Side-chain requirements of a nanobody interface with a mannitol-specific enzyme IIA

The site chosen on the mannitol-specific phosphotransferase enzyme IIA component from Bacillota posed a mixed chemical problem. Its helices and loops set exposed hydrophobic side chains beside an arginine, an aspartate and a histidine, so a binder had to cover nonpolar surface without stranding polar groups. The starting design was a nanobody (VHH) of 113 residues. All structures and binding outcomes were predictions from evaluating modelled interfaces, not measurements.

Target sequence: MEVLTADNVMLGLPSEERFEAIKRVGKKLVENGYVEEQYIEGMIKREEDISTYIGNGVAIPHAVSEYVKYIKGSGIVIAQYPQGVDFGAGKAYLVIGIAGKGDEHMNILSKIAIVCSEIDNVKKLVSAKDPEEVINTIEREVL

Starting nanobody: QVQLQESGGGLVQPGGSLRLSCAASGTSIEFSHIGWYRQAPGKERELVASIALLGTLSYAESVEGRFTISRDNVKNTLYLQMNSLKPEDTAMYYCRDFDSGSWGQGTQVTVSS

Here is the predicted structure of the unmutated complex.
């Protein structure tokens, strides 16, 4: 099961409330076979605990460990919001839904940290006009 | 399995300083959302400070300017530097990994003249 494919990328989304954005990336994770529906509840609980906004215009909704049993395979979905989604601690222009098992979870987090710590990479992702631009930006930076 | 072990608590006079440590295993501090909570007698646990994946810091209003959260990725250890301590800072201090929900056992801080 591939971690990131073009089908996992949603571009040009209109702004919405942060829990709706979390549900949207959660539903895409379900549709693409990464998680069972119950995983979405875990993503909501995680955001209610402490926001998954991580800085530089990025949020990384994922579930608390109790819901890891609902992960069928590791992967991420990327939702691009050109006008942003208010996550409280900041506006997220990228909302990245994460499903990660074991070591793959930490590998995914490290890749996101490497790419998104550079604001120019975030700007490229927010301005991307096709899913391949998103994939290439992420994969090229993690060499 | 995530395990967290706090240390560095103790008895200190008002205006003094302490540095708390939280040694982690089973997770990477560098790539974790992690922070400090405290619980005074008869009160609920409250968030004191946290550090997010990209290094975004958050502090409770009551400690901002006096406490500094930091991490050492090589030692896989989270720190809380506590300066200008007040009697109301007296509490059990806990390290928490937000992704696993794991808590440490706590370290006692007592600020008393």
């Amino acid at each position: 099961m591939e971690v990131l494919t073009a089908d996992n990328v949603m571009l040009g989304l209109p702004s919405e409330e942060r829990f709706e954005a979390i549900k949207r990336v959660g539903k895409k994770l379900v549709e693409n076979g990464y998680v069972e529906e119950q995983y979405i509840e875990g993503m909501i609980k995680r955001e209610e605990d402490i926001s998954t906004y991580i800085g530089n215009g990025v949020a990384i909704p994922h579930a608390v460990s109790e819901y890891v049993k609902y992960i069928k395979g590791s992967g991420i979905v990327i939702a691009q919001y050109p006008q942003g989604v208010d996550f409280g601690a900041g506006k997220a222009y990228l909302v990245i839904g994460i499903a990660g098992k074991g070591d793959e979870h930490m590998n995914i987090l490290s890749k996101i940290a490497i790419v998104c710590s550079e604001i120019d990479n975030v700007k490229k992702l927010v301005s991307a006009k096709d899913p391949e631009e998103v994939i290439n930006t992420i994969e090229r930076e993690v060499l | 399995q995530v395990q967290l072990q706090e240390s560095g608590g103790g008895l200190v006079q008002p205006g003094g300083s302490l540095r708390l440590s939280c040694a982690a295993s089973g997770t990477s501090i560098e790539f974790s959302h992690i922070g400090w909570y405290r619980q005074a007698p008869g009160k609920e646990r409250e968030l004191v400070a946290s550090i997010a994946l990209l290094g975004t810091l958050s502090y409770a209003e009551s400690v901002e300017g006096r406490f500094t959260i930091s991490r050492d990725n090589v030692k896989n250890t989270l720190y809380l530097q506590m300066n200008s301590l007040k009697p109301e800072d007296t509490a059990m201090y806990y390290c928490r990994d937000f992704d696993s929900g794991s808590w440490g056992q706590g370290t006692q801080v007592t600020v008393s003249s």

Residues were numbered sequentially along each chain, not by an antibody convention. Initially, the binder's CDR1 lay against a target helix running from Met106 towards Ser117, CDR2 covered target Ile54 and the neighbouring part of that helix, and CDR3 met target Arg46, Asp49 and His62. Every replacement was made in the binder, and each mutant was compared with the parent sequence, meaning the best design up to that point.

1. Ser28Pro altered a CDR1 residue that grazed target Met106. Following this replacement, the complex was predicted to be about equally stable, and the parent sequence was retained. Proline rested against Met106, but binder Phe31 lost its contact with that methionine, so the gain and loss may have cancelled.

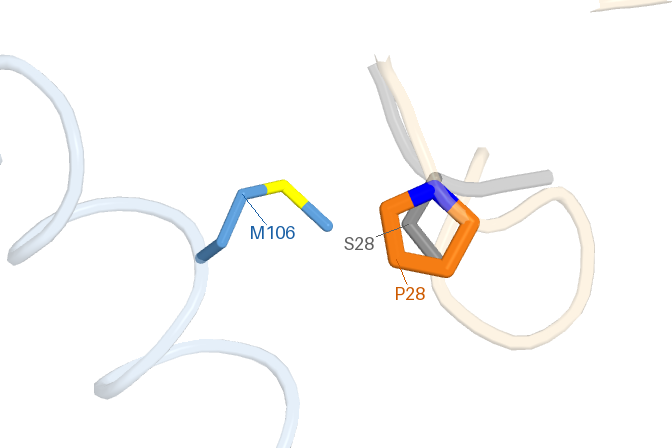
Ser28Pro beside target Met106, with the old side chain in gray, the new one in orange and target residues in blue. Each close-up shows one of several predicted models, with close polar atoms joined by dashes; the description keeps to bonds found in a majority of the models.

2. Thr27Ser removed a methyl group from another CDR1 residue in marginal contact with target Met106. Predicted binding weakened relative to the parent sequence, which was kept. The mutant could not be placed reliably on the target. So small a contact hardly explained this, although the branched threonine may have helped shape the loop.

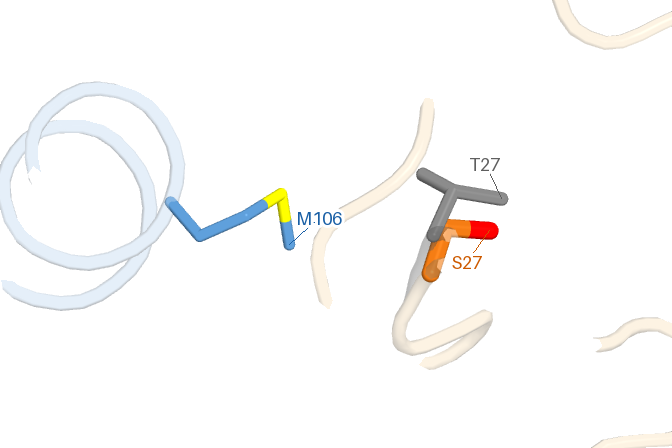
Thr27Ser beside target Met106.

3. Leu53Arg changed a CDR2 leucine lying against target Ile54 and Ala113. In this mutant the binder's modelled hold was essentially unchanged, and the arginine was not adopted. It kept both contacts and reached target Ile60 and Leu109, presumably using its aliphatic stem. Binder Leu54 gained a backbone hydrogen bond to target Ile54 as binder Thr56 lost one, and binder Phe31 exchanged target Met106 and Ser110 for Ile114, suggesting a rearrangement without net gain.

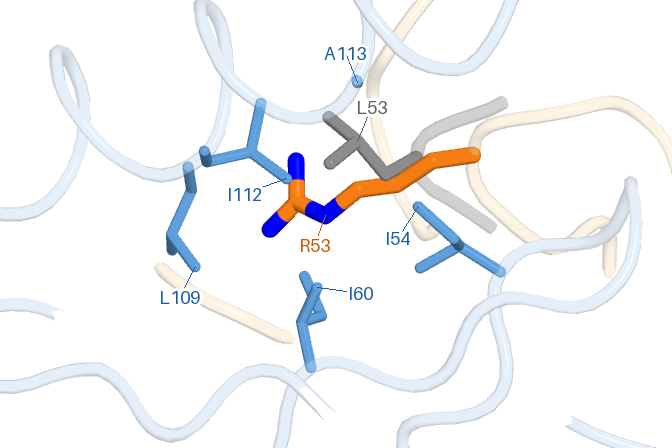
Leu53Arg among target Ile54, Ile60, Leu109, Ile112 and Ala113.

4. Arg96Glu reversed the charge of the CDR3 residue that formed a salt bridge with target Asp49. All told, this mutant was predicted to bind more weakly, and it was discarded. No dependable binding geometry emerged, plausibly because an attractive pair had become two opposed carboxylates.

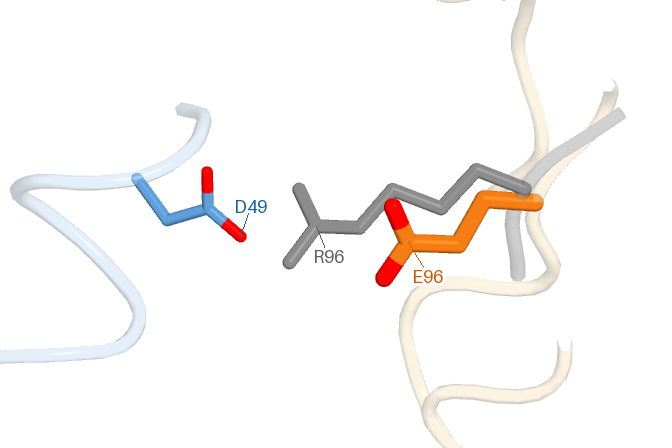
Arg96Glu opposite target Asp49.

5. Arg96Asn substituted a short, neutral amide for the same partner of target Asp49. It rendered the binder less potent in the prediction, and arginine stayed. The placement was again uncertain. Since a neutral residue also fared worse, repulsion alone could not account for both results, and the arginine's charge and reach probably contributed in their own right.

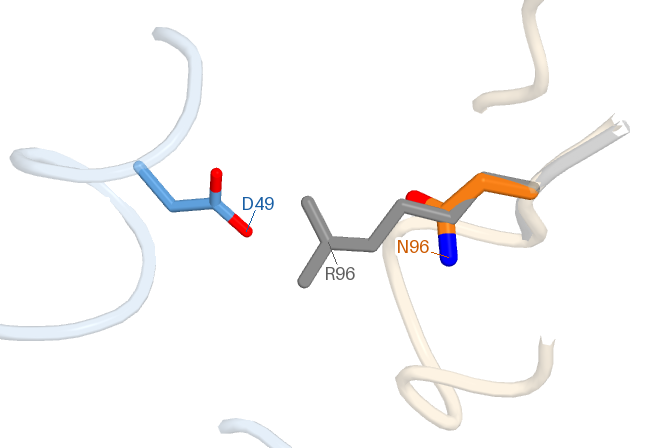
Arg96Asn, laid onto the earlier design's pose, opposite target Asp49.

6. Phe31Tyr added a hydroxyl to the CDR1 ring covering target Met106, Ser110 and Ala113. For the binder carrying it, the computed association was favored, and this mutant became the parent sequence. Tyrosine touched the same residues, so the contacts did not explain the gain. A polar tip may have suited a partly exposed position.

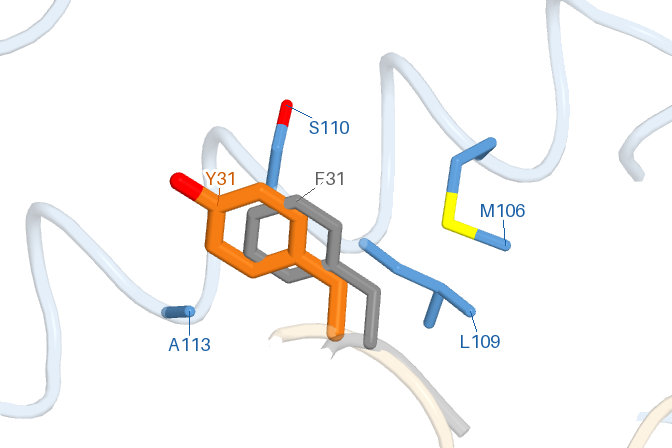
Phe31Tyr against target Met106, Leu109, Ser110 and Ala113.

7. Ser32Val/Phe98Tyr combined changes to a CDR1 serine that brushed target Met106 and a CDR3 ring that rested on target Ile50. Following these replacements, the complex was predicted to be far less stable, and neither was kept. The model gave no trustworthy arrangement of the two proteins. Valine might have disturbed its loop, or the new hydroxyl might have been poorly accommodated near Ile50, but the effects could not be separated.

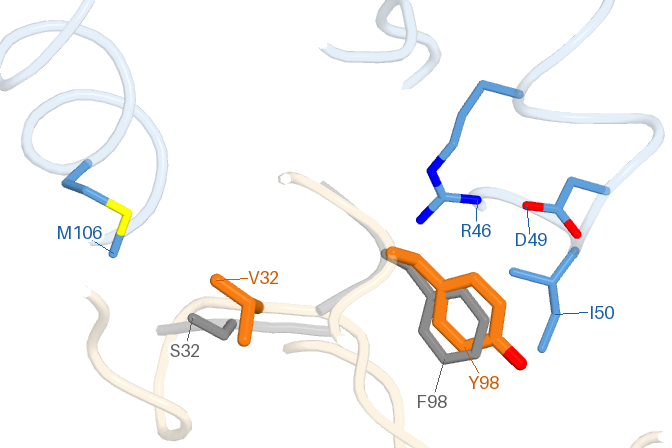
Ser32Val/Phe98Tyr with target Arg46, Asp49, Ile50 and Met106.

8. Thr56Phe replaced a CDR2 residue that hydrogen-bonded to the backbone of target Ile54. Predicted binding improved greatly, and the mutant became the parent sequence. The phenyl ring spread over target Tyr53, Ile54, Gly55 and Ala89. Burying this loop surface, where glycine leaves room for a flat ring, probably outweighed the lost hydrogen bond.

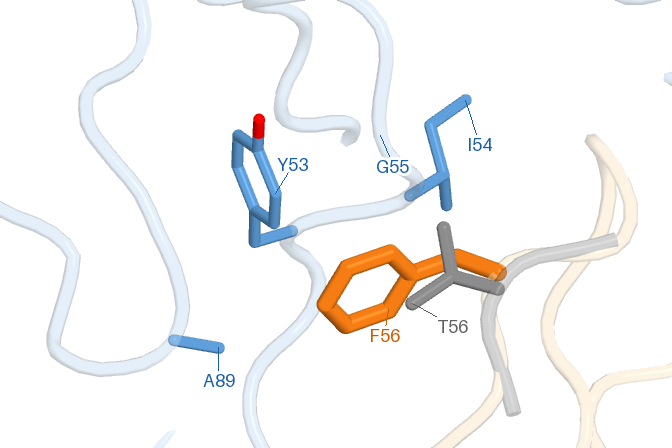
Thr56Phe against target Tyr53, Ile54, Gly55 and Ala89.

9. His33Leu/Leu54Pro altered both CDR1 and CDR2. The histidine had hydrogen-bonded to target Arg46 and touched Ile50, while the leucine had contacted target Ile54, Asn56, Ala113, Cys116 and Ser117. In this mutant the predicted hold was much weaker, and the parent sequence stood. Its orientation on the target was unresolved. Leucine could not supply the histidine's hydrogen bond, and proline would have shortened a well-seated side chain and constrained the backbone, so either or both may have been responsible.

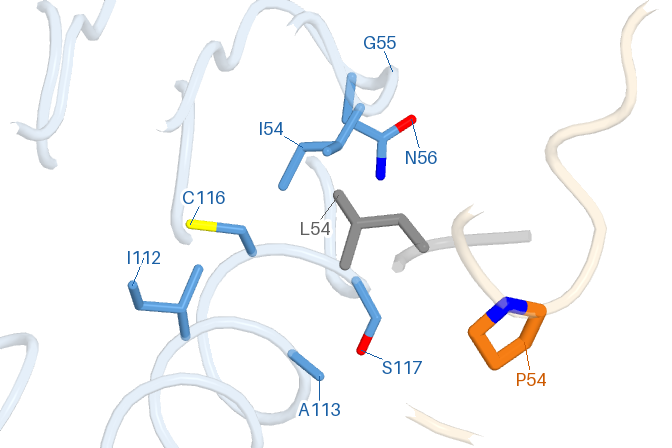
Leu54Pro, laid onto the earlier design's pose, near target Ile54, Asn56, Ala113, Cys116 and Ser117.

10. Gly101Glu introduced a side chain at a CDR3 position with no persistent target contact. Overall, the mutant was predicted to bind more strongly, and it was carried forward. Glutamate hydrogen-bonded to target Ser65, while the backbone of binder Ser100 lost its bond to that serine. The new interaction apparently compensated for both this loss and the nearby negative charge of target Asp49.

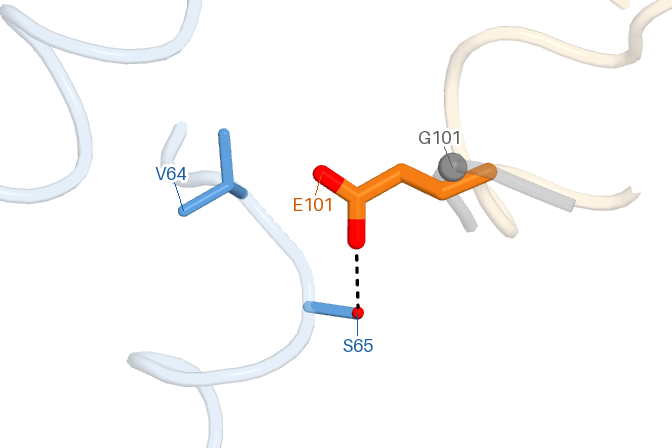
Gly101Glu beside target Val64 and Ser65.

11. Tyr31Leu/Ser58Gln changed the CDR1 ring over target Met106, Ser110 and Ala113, together with a CDR2 serine that made no steady contact. The pair rendered the binder more potent in the prediction, and both entered the parent sequence. Leucine kept Met106 and Ser110 but gave up Ala113, while glutamine just reached target Ile50 and Ala89. An aromatic ring thus seemed dispensable at position 31, although neither replacement could be credited alone.

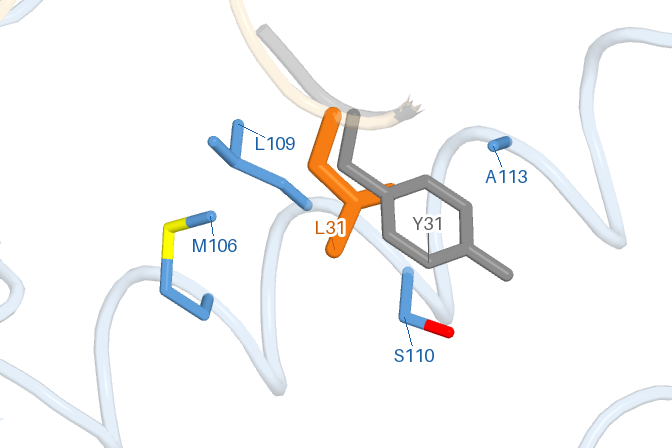
Tyr31Leu against target Met106, Leu109, Ser110 and Ala113.

12. His33Thr shortened the CDR1 residue that hydrogen-bonded to target Arg46 and lay against Ile50. The modelled association was disfavored relative to the parent sequence, so histidine remained. Threonine only skimmed those residues, and although binder Phe98 gained contact with target Asp49, binder Glu101 lost its bond to target Ser65. Histidine's reach and hydrogen bonding together probably mattered, consistent with the earlier leucine-containing mutant.

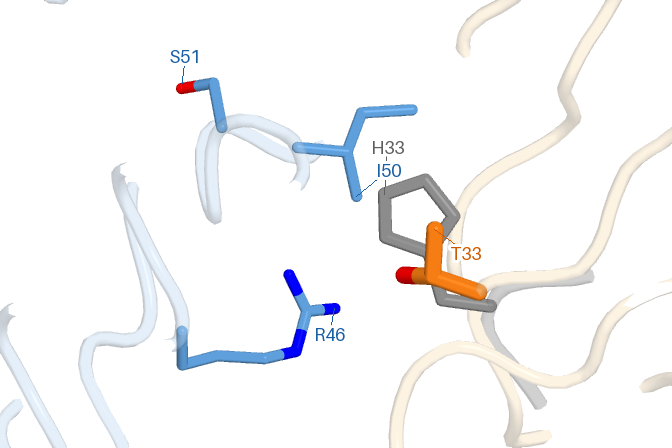
His33Thr near target Arg46, Ile50 and Ser51.

13. Ile34Leu/Gly55Asn changed residues of CDR1 and CDR2 that lacked sustained contact with the target. Following these replacements, the computed complex was about as stable as before, and neither was adopted. The new side chains also stayed off the target. Elsewhere, binder Phe98 met target Asp49, and binder Asp99 gained packing with target His62 and a backbone hydrogen bond to Ser65, while binder Glu101 lost its bond to that serine. These shifts may have balanced.

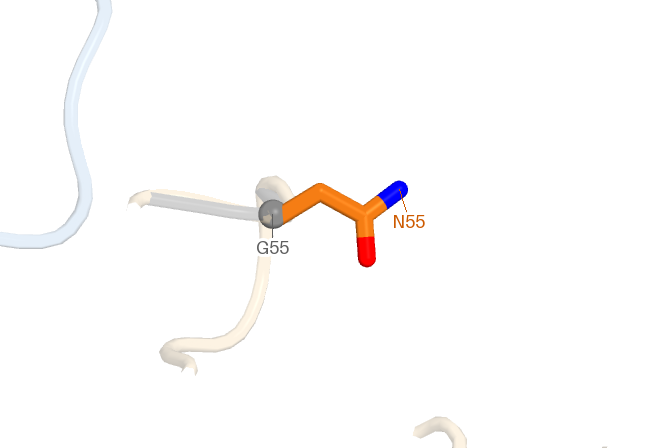
Gly55Asn, with no target residue close enough to be drawn.

14. Ser28Asn returned to the CDR1 serine at the edge of target Met106. Predicted binding was effectively unchanged, and serine was retained. Asparagine made a similarly glancing contact, which, with the proline result, suggested a tolerant peripheral position.

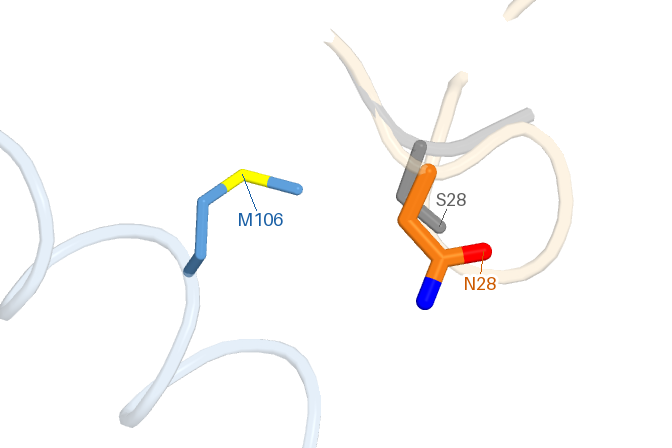
Ser28Asn beside target Met106.

15. Ile29Val trimmed a CDR1 side chain that did not consistently touch the target. The modelled hold stayed about the same, as did the parent sequence. Valine likewise remained out of contact, and a new hydrogen bond from binder Glu101 to the backbone of target Ser65 brought no evident benefit.

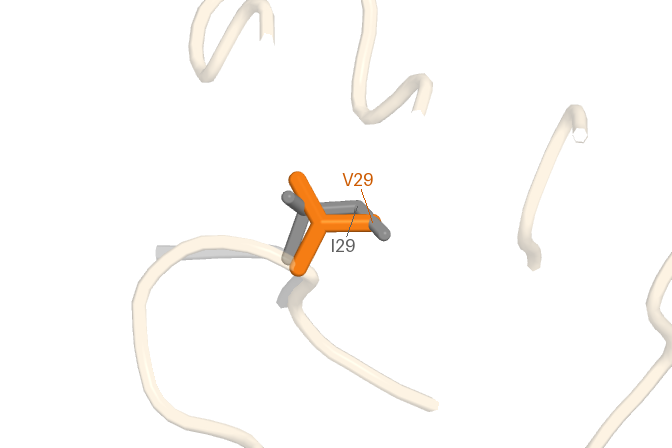
Ile29Val, with no target residue near enough to be shown.

16. Leu57Thr placed a smaller, polar residue at a CDR2 position without a stable target contact. All told, the mutant was predicted to bind no differently, and it was not taken forward. Threonine did not engage the target either, which probably explained the indifference.

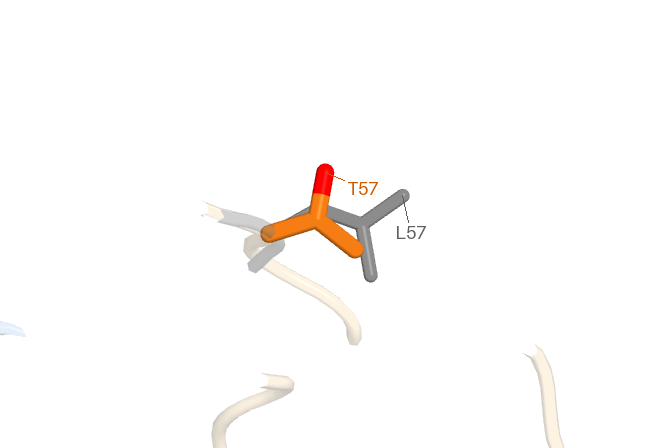
Leu57Thr, with no target residue within drawing range.

The best design was therefore the eleventh mutant, which differed from the start by Phe31Leu/Thr56Phe/Ser58Gln/Gly101Glu. It was predicted to bind far better than the starting nanobody, through a confidently modelled interface.

Final nanobody: QVQLQESGGGLVQPGGSLRLSCAASGTSIELSHIGWYRQAPGKERELVASIALLGFLQYAESVEGRFTISRDNVKNTLYLQMNSLKPEDTAMYYCRDFDSESWGQGTQVTVSS

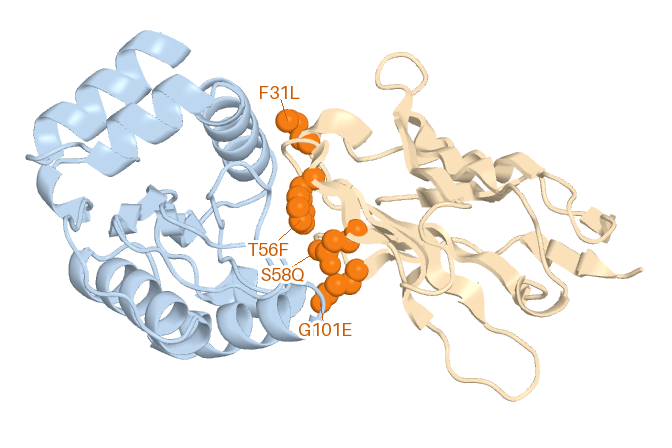
The whole final complex, with the target in pale blue, the binder in pale orange and side chains that differ from the start as orange spheres.

Taken together, the predictions favored a binder with a hydrophobic CDR2 beside well-matched polar contacts. The clearest gain came from an aromatic ring at binder position 56, over the target's Tyr53–Gly55 loop and Ala89. Binder Ala52, Leu53 and Leu54 surrounded target Ile54, with the leucines also reaching the helix around Ala113, although position 53 tolerated arginine. Position 31 accommodated aromatic or aliphatic bulk against target Met106 and Ser110, and binder Phe98 covered target Ile50.

On the polar side, the predictions favored binder Arg96 opposite target Asp49, His33 reaching target Arg46, and Glu101 bonding to target Ser65 alongside Val64. Binder Asp99 paired with target Arg46 and His62 but was never varied. The changes to avoid were neutralizing or reversing the charge at position 96, shortening His33 or trimming Thr27, along with Ser32Val/Phe98Tyr and His33Leu/Leu54Pro, which were disfavored as pairs. The replacements tried at binder positions 28, 29, 34, 55 and 57 offered no predicted advantage.